The target is a MADF domain-containing protein from Macrosiphini.

Target sequence: MEWSQDKTLQLIESYRLHPVLWNCQLSEYKLREKRHDAWNEIANSLNVEKDEVERKIKNLTSHFARESKRVREEKIANTKSGSGASTYEGKWFAFKSMEFLLDRNKPRTTVNTEHPPNFFVPLWENY

Starting binder sequence: SLSKKEIEYIKDDIAYEIMDAFLSVLVMKNEVEKLPKKIRKEMNKYLDRAEEILNKLQDELDKVQ

Here is the predicted structure of the unmutated complex.
């Protein structure tokens, strides 16, 4: 199957909305039934086979890891040279959409009694 | 046959653990950026290797029939 950019971004957003598949701080993380249901929901909403959805997410995650390294390396180079014209080569179109994976260890409010940012209240963060 | 079904169940379990480990390595690589440069360089050396090994493990798993 070929994945358009638009369909790829739809997949990533659907994956983000099923944190049981990536957020290890959830009590339901690693529950086989919850994982199975989440993958089926994503597959059904996109009208794509479950195995193909899982395969694509695996590939996107590997790509994100490579792009994350590249972005960190570009920040170091730009700080050093001062020739920071947009010489940073093609940002991968899905990079920002995948950044939520860096929050997989982020504690839920039940772990910290201090007032940490709560990612369940995104409206204030967007505006 | 049951053996083929058992193989598929085992493949699913291993694939899940590989992905979980890969995501953990991904986050560790991001967190080590907060450490002093000498320690960060040494840790990234091993984290890069772990990422490569996990990718190779998945490649081998995909060959299982």
């Amino acid at each position: 199957m070929e994945w358009s950019q638009d369909k790829t971004l739809q997949l990533i957003e659907s994956y983000r909305l099923h944190p049981v598949l990536w957020n290890c701080q959830l009590s339901e993380y690693k529950l086989r039934e919850k994982r199975h249901d989440a993958w089926n929901e994503i597959a059904n909403s996109l009208n794509v086979e479950k195995d193909e959805v899982e395969r694509k997410i695996k590939n996107l995650t590997s790509h994100f890891a490579r792009e994350s390294k590249r972005v960190r390396e570009e920040k170091i180079a730009n700080t050093k040279s001062g020739s920071g014209a947009s010489t940073y080569e093609g940002k991968w179109f899905a990079f920002k959409s995948m950044e939520f994976l860096l929050d997989r260890n982020k504690p839920r409010t039940t772990v910290n009694t201090e007032h940490p940012p709560n990612f369940f209240v995104p409206l204030w963060e967007n505006y | 046959s049951l053996s083929k079904k058992e193989i598929e169940y085992i493949k699913d379990d291993i694939a899940y653990e590989i992905m979980d480990a890969f995501l953990s390595v991904l986050v560790m690589k991001n967190e080590v950026e907060k450490l002093p440069k000498k320690i960060r360089k040494e840790m990234n050396k091993y984290l890069d290797r772990a990422e490569e090994i996990l990718n190779k493990l998945q490649d081998e798993l995909d060959k299982v029939q």

All structures and statements about binding here come from computation, and none from experiment.

With D20V in the binder, the interface is predicted to be far less stable. In the parent, here the starting binder, Asp20 on helix 1 lies against the target's Tyr29, hydrogen-bonds to it, and forms salt bridges with the target's Lys30 and Arg104. Valine can make none of these polar bonds, and the variant yields no reliable bound structure. Removing the carboxylate from a basic patch is the likely cause. The parent is retained.

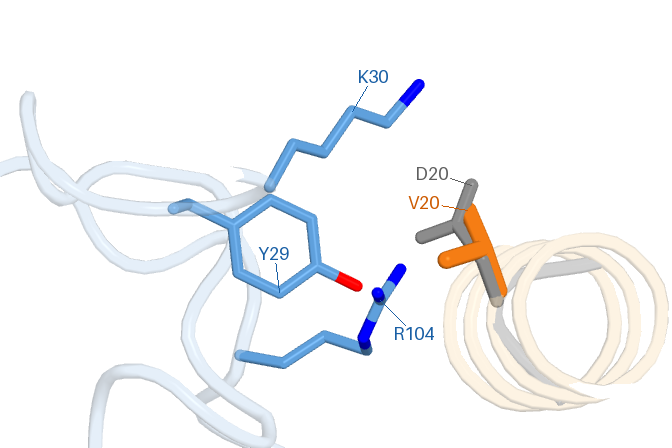
D20V overlaid on the parent's pose near target Tyr29, Lys30 and Arg104, with the old side chain in gray, the new one in orange and target residues in blue. Throughout, dashed lines are the polar contacts of just the one model drawn; some don't hold up in repeat predictions, and the text doesn't count them.

After F22L+L26I, the binder is expected to lose affinity relative to the parent. On helix 1, the Phe22 ring spans the target's Thr61, Ser62 and Ala65, whereas the smaller leucine reaches only Thr61. Ile26 keeps the contacts of Leu26 with target Phe64 and Ala65 but exchanges Leu101 for Thr61. Elsewhere, binder Asn55 gains a hydrogen bond to target Ser62, while binder Asp12 and Lys37 approach like charges on target Glu54 and Lys80, respectively. Poorer hydrophobic coverage may explain the loss, although neither substitution is isolated. Both are dropped.

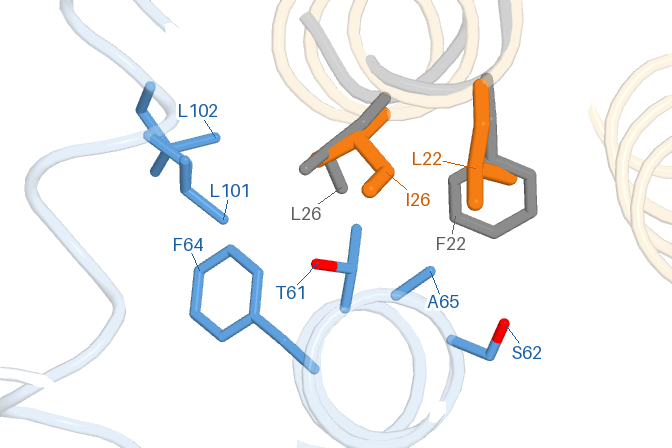
F22L+L26I with target Thr61, Ser62, Phe64, Ala65, Leu101 and Leu102.

Once F22Q+L23H is introduced, the binder is predicted to hold the target much more loosely. In the parent, Leu23 rests against the target's Trp22, Leu101 and Arg104, and with its neighbor Phe22 forms a nonpolar patch on helix 1. The variant cannot be placed on the target with confidence. Glutamine and histidine are more costly to remove from water, which plausibly undermines this patch, but their separate effects are unknown. The parent stands.

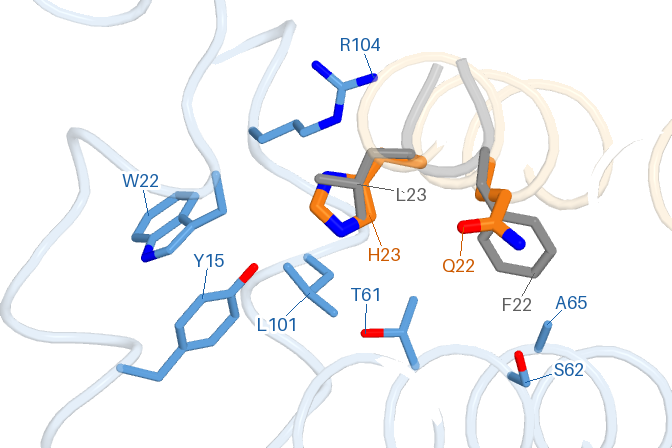
F22Q+L23H with target Tyr15, Trp22, Thr61, Ser62, Ala65, Leu101 and Arg104.

Y16W gives a much worse binder in the prediction. Tyr16, on helix 1, contacts the target's Lys30 and Arg35 and hydrogen-bonds to the Lys30 backbone. No dependable complex emerges with tryptophan, so its contacts cannot be described. The bulkier indole may not fit the space available, and the substitution is discarded.

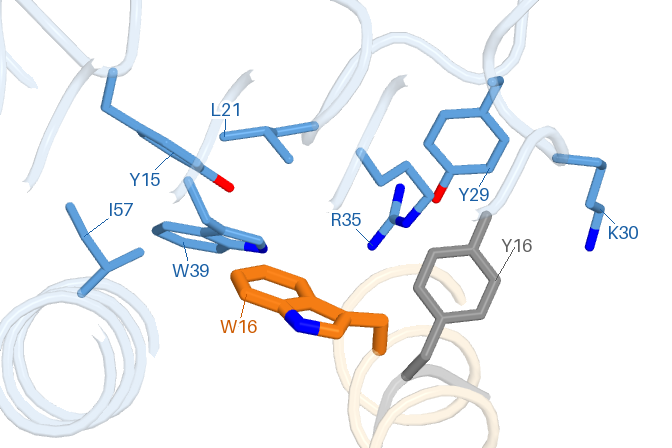
Y16W with target Tyr15, Leu21, Tyr29, Lys30, Arg35, Trp39 and Ile57.

Against the target, the D20E+L23F form is computed to perform far worse than the parent, and its binding mode is uncertain. Glutamate keeps the charge of binder Asp20 but extends it by a methylene, which could disturb the bonds to target Tyr29, Lys30 and Arg104. Phenylalanine keeps binder position 23 hydrophobic but may crowd the site formed by target Trp22, Leu101 and Arg104. Either change could be responsible, and neither is kept.

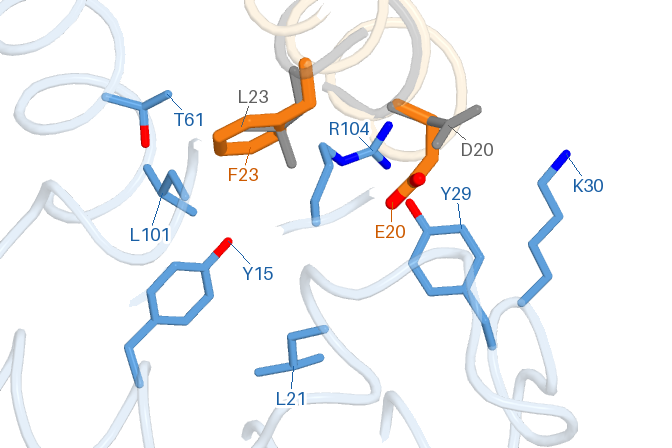
D20E+L23F overlaid on the parent's pose, with target Tyr15, Leu21, Tyr29, Lys30, Thr61, Leu101 and Arg104.

Swapping in Y16H is expected to make the binder stronger. His16 gives up the contacts of tyrosine with target Lys30, lies against target Tyr29 and Arg35, and hydrogen-bonds to Arg35. Binder Leu26 also loses contact with target Leu101. Taken with the tryptophan result, this suggests that the site prefers a compact ring able to hydrogen-bond. The Y16H design becomes the parent.

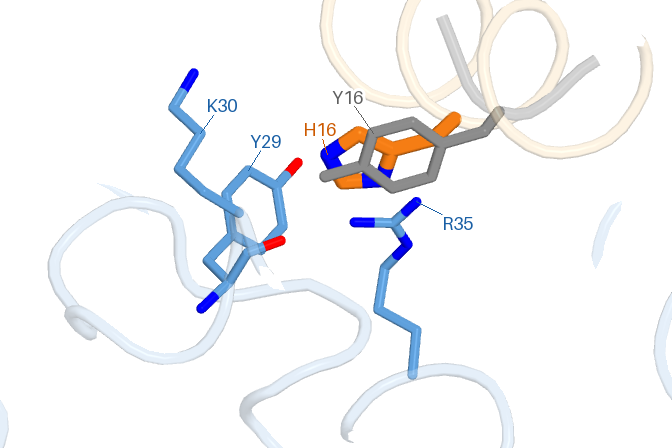
Y16H with target Tyr29, Lys30 and Arg35.

The modelled interface after L23I+D48E is less stable than the parent's. Ile23 touches the same target residues as leucine: Trp22, Leu101 and Arg104. On helix 2, Glu48 preserves the salt bridge from Asp48 to target Lys69 and adds side-chain packing against it. The losses lie elsewhere, as binder His16 no longer hydrogen-bonds to target Arg35, and binder Leu26 and Val27 part from target Leu102 and Arg104, respectively. A small shift in the seating of helix 1 could account for this. The pair is not carried forward.

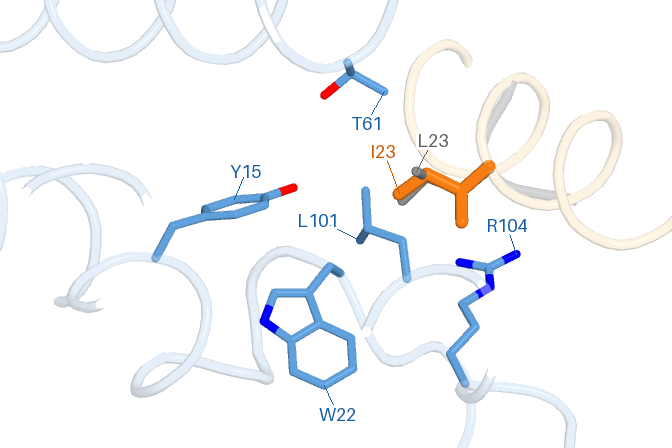
The L23I substitution with target Tyr15, Trp22, Thr61, Leu101 and Arg104.

With D48E alone, predicted affinity is level with that of the parent. Glu48 again pairs with and lies along target Lys69, while binder Leu26 loses contact with target Leu102. The longer acid thus appears to be tolerated, which points to L23I, or to the combination, as the source of the preceding loss. The parent keeps Asp48.

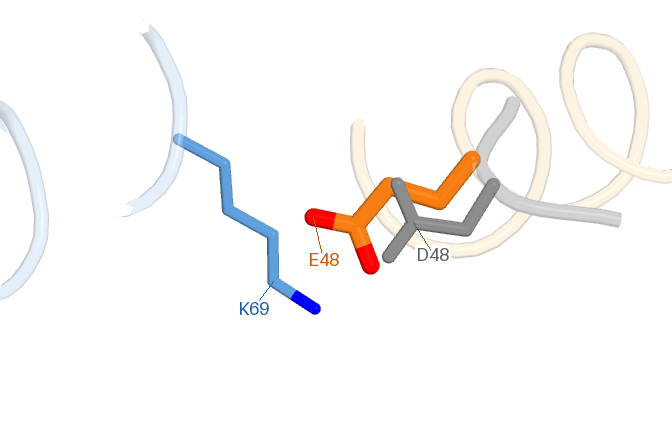
D48E with target Lys69.

Once L23V is in place, the binder is predicted to bind far more loosely. Val23 still meets target Leu101 and Arg104 but no longer reaches Trp22. The hydrogen bond from binder His16 to target Arg35 disappears, as does the contact of binder Val27 with target Arg104. A new salt bridge from binder Glu17 to target Lys30 and a backbone hydrogen bond from binder Asp20 to target Arg104 do not compensate. Valine is probably too short to fill the site, and Leu23 is retained.

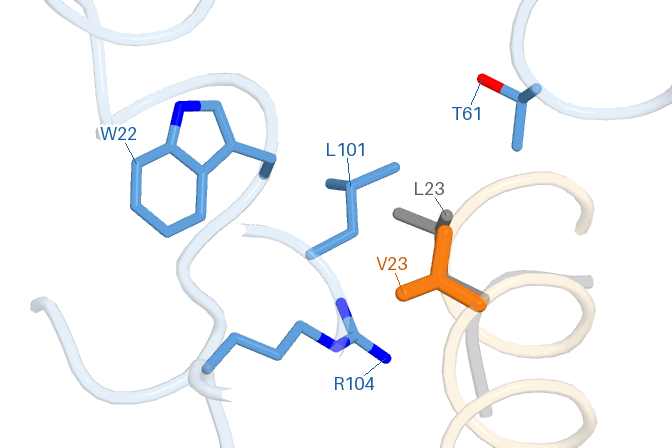
L23V with target Trp22, Thr61, Leu101 and Arg104.

D59E brings essentially no change in computed binding. Asp59, on helix 2, forms a salt bridge with target Lys58, whereas Glu59 has no persistent partner on the target. This ion pair seems to contribute little, perhaps because it is exposed to water. The parent is unchanged.

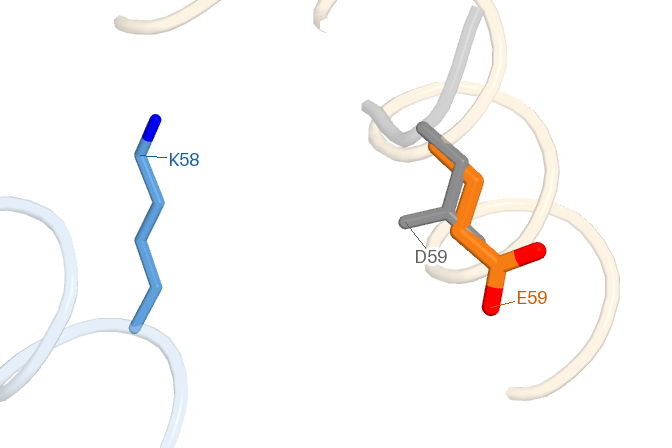
D59E with target Lys58.

The D12S+K29L form is predicted to perform better against the target than the parent does. Both positions lie on helix 1. Binder Lys29 places a positive charge near target Arg72, and leucine removes that charge while only grazing the arginine. Neither aspartate nor serine at binder position 12 makes a lasting contact with the target. Relief of repulsion is a plausible explanation, but a contribution from D12S cannot be excluded. Both substitutions pass into the new parent.

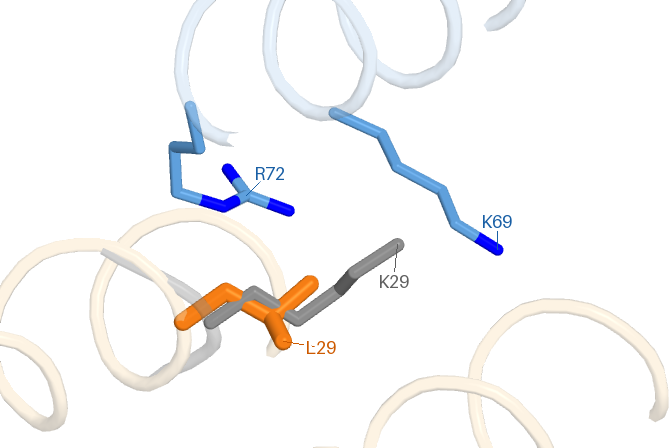
The K29L substitution with target Lys69 and Arg72.

Swapping in L23W leaves a far weaker binder in the model, with no credible bound arrangement. Tryptophan is much larger than the leucine that sits against target Trp22, Leu101 and Arg104, and it probably overfills the site. Together with the valine result, this implies a narrow range of acceptable sizes. The substitution is discarded.

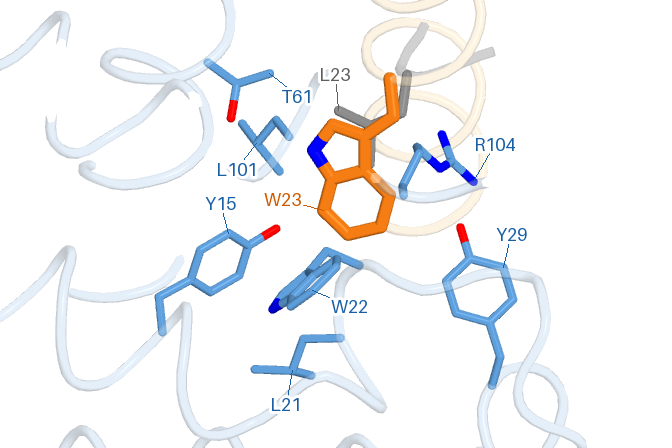
L23W with target Tyr15, Leu21, Trp22, Tyr29, Thr61, Leu101 and Arg104.

After L23I alone, the interface is expected to be about as stable as before. Ile23 keeps target Leu101 and Arg104 but loses Trp22. Binder Val27 moves from target Arg104 to Asn105, binder Leu29 settles against target Arg72, and binder Asp20 gains a backbone hydrogen bond to target Arg104. Isoleucine has the volume of leucine, which may be why it is tolerated in this parent. Since valine also loses Trp22 and fares much worse, that contact alone does not explain the outcomes. Leu23 stays.

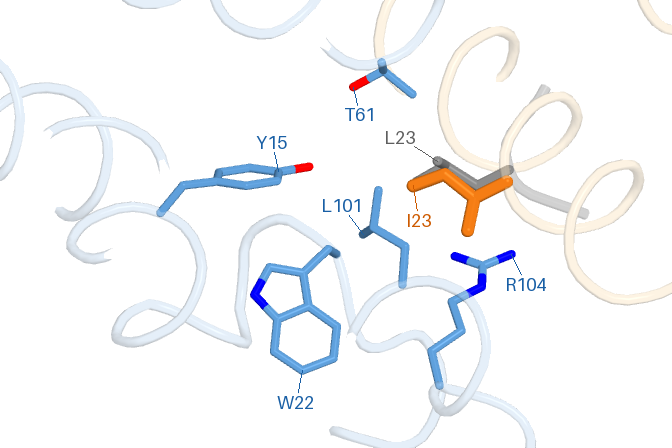
L23I with target Tyr15, Trp22, Thr61, Leu101 and Arg104.

With F22Y+M28T, the binder roughly matches the parent in predicted affinity. Tyr22 still covers target Thr61 and Ser62 but leaves Ala65, which binder Glu51 now touches, and binder Leu26 loses target Phe64. Position 28, on helix 1, has no sustained target contact as either methionine or threonine. Keeping an aromatic ring at position 22 may preserve enough of the packing. Neither substitution is adopted.

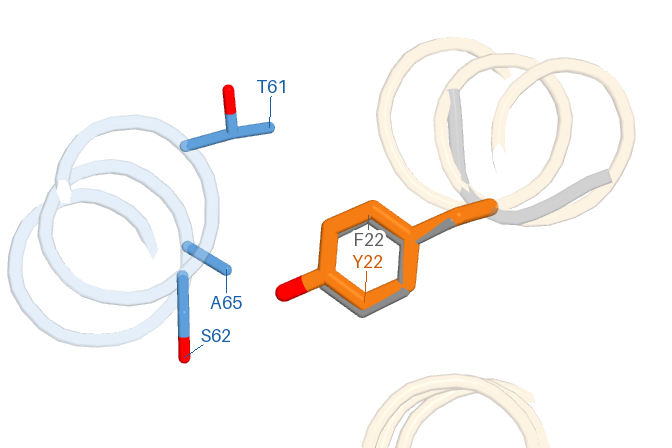
The F22Y substitution with target Thr61, Ser62 and Ala65.

Once D48E is introduced into the present parent, the binder is predicted to bind more tightly. Asp48 pairs only with target Lys69, whereas Glu48 lies along Lys69 and forms salt bridges with both it and Arg72. Binder Leu29 also comes to rest on target Arg72. The same substitution is neutral in the earlier parent carrying Asp12 and Lys29, so its benefit depends on context. Replacing Lys29 may leave Arg72 better placed to meet the longer acid. This design becomes the parent.

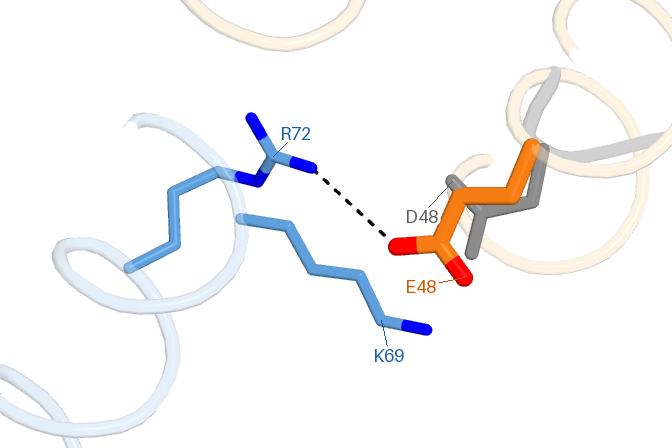
D48E with target Lys69 and Arg72.

D13E+L29M yields a worse binder by computation. On helix 1, Glu13 keeps the salt bridge of Asp13 to target Arg32, packs against that residue and adds a salt bridge to target Arg35. Met29, however, only brushes target Arg72, where leucine makes firm contact, and binder Glu48 loses its salt bridge to Arg72. Disruption around this arginine may outweigh the new ion pair, although the two substitutions are not separated. The parent is retained.

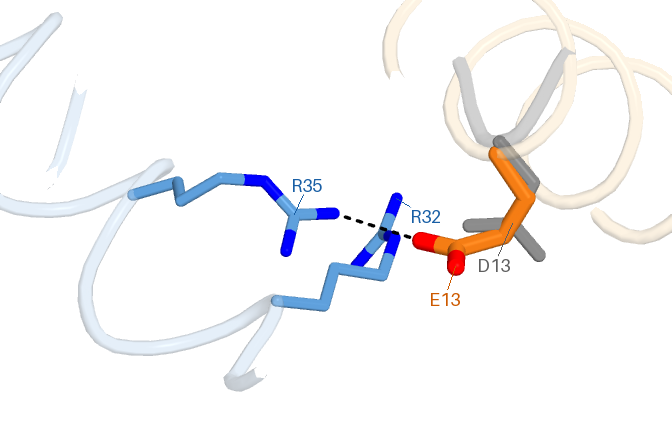
The D13E substitution with target Arg32 and Arg35.

The best design overall is therefore D12S+Y16H+K29L+D48E. It has a confidently modelled interface and is predicted to bind far better than the starting binder.

Final binder sequence: SLSKKEIEYIKSDIAHEIMDAFLSVLVMLNEVEKLPKKIRKEMNKYLERAEEILNKLQDELDKVQ

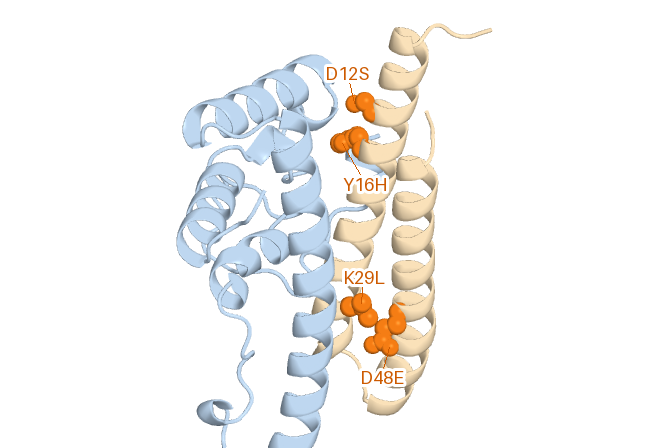
The final complex, with the target in pale blue, the binder in pale orange and side chains that differ from the start as orange spheres.

The predictions favor a binder whose first helix presents a hydrophobic center. Position 22 suits an aromatic ring over target Thr61, Ser62 and Ala65, and position 23 suits a leucine-sized side chain against target Trp22, Leu101 and Arg104. Binder Leu26 and Val27 extend this surface toward target Phe64 and Leu102. Around the center, the target is largely basic, and the models favor aspartate at binder position 20 for Tyr29 and Arg104, histidine at 16 for Tyr29 and Arg35, and retention of the aspartate at 13 for Arg32. Near target Lys69 and Arg72, they favor leucine at binder position 29 together with glutamate at 48.

The changes to avoid, on these predictions, are tryptophan at binder position 16 or 23, valine at 20 or 23, joint replacement of Phe22 and Leu23 by polar residues, and probably a positive charge facing target Arg72. An added salt bridge does not by itself ensure better predicted binding, and a substitution that is neutral in one parent may help after a neighboring site changes.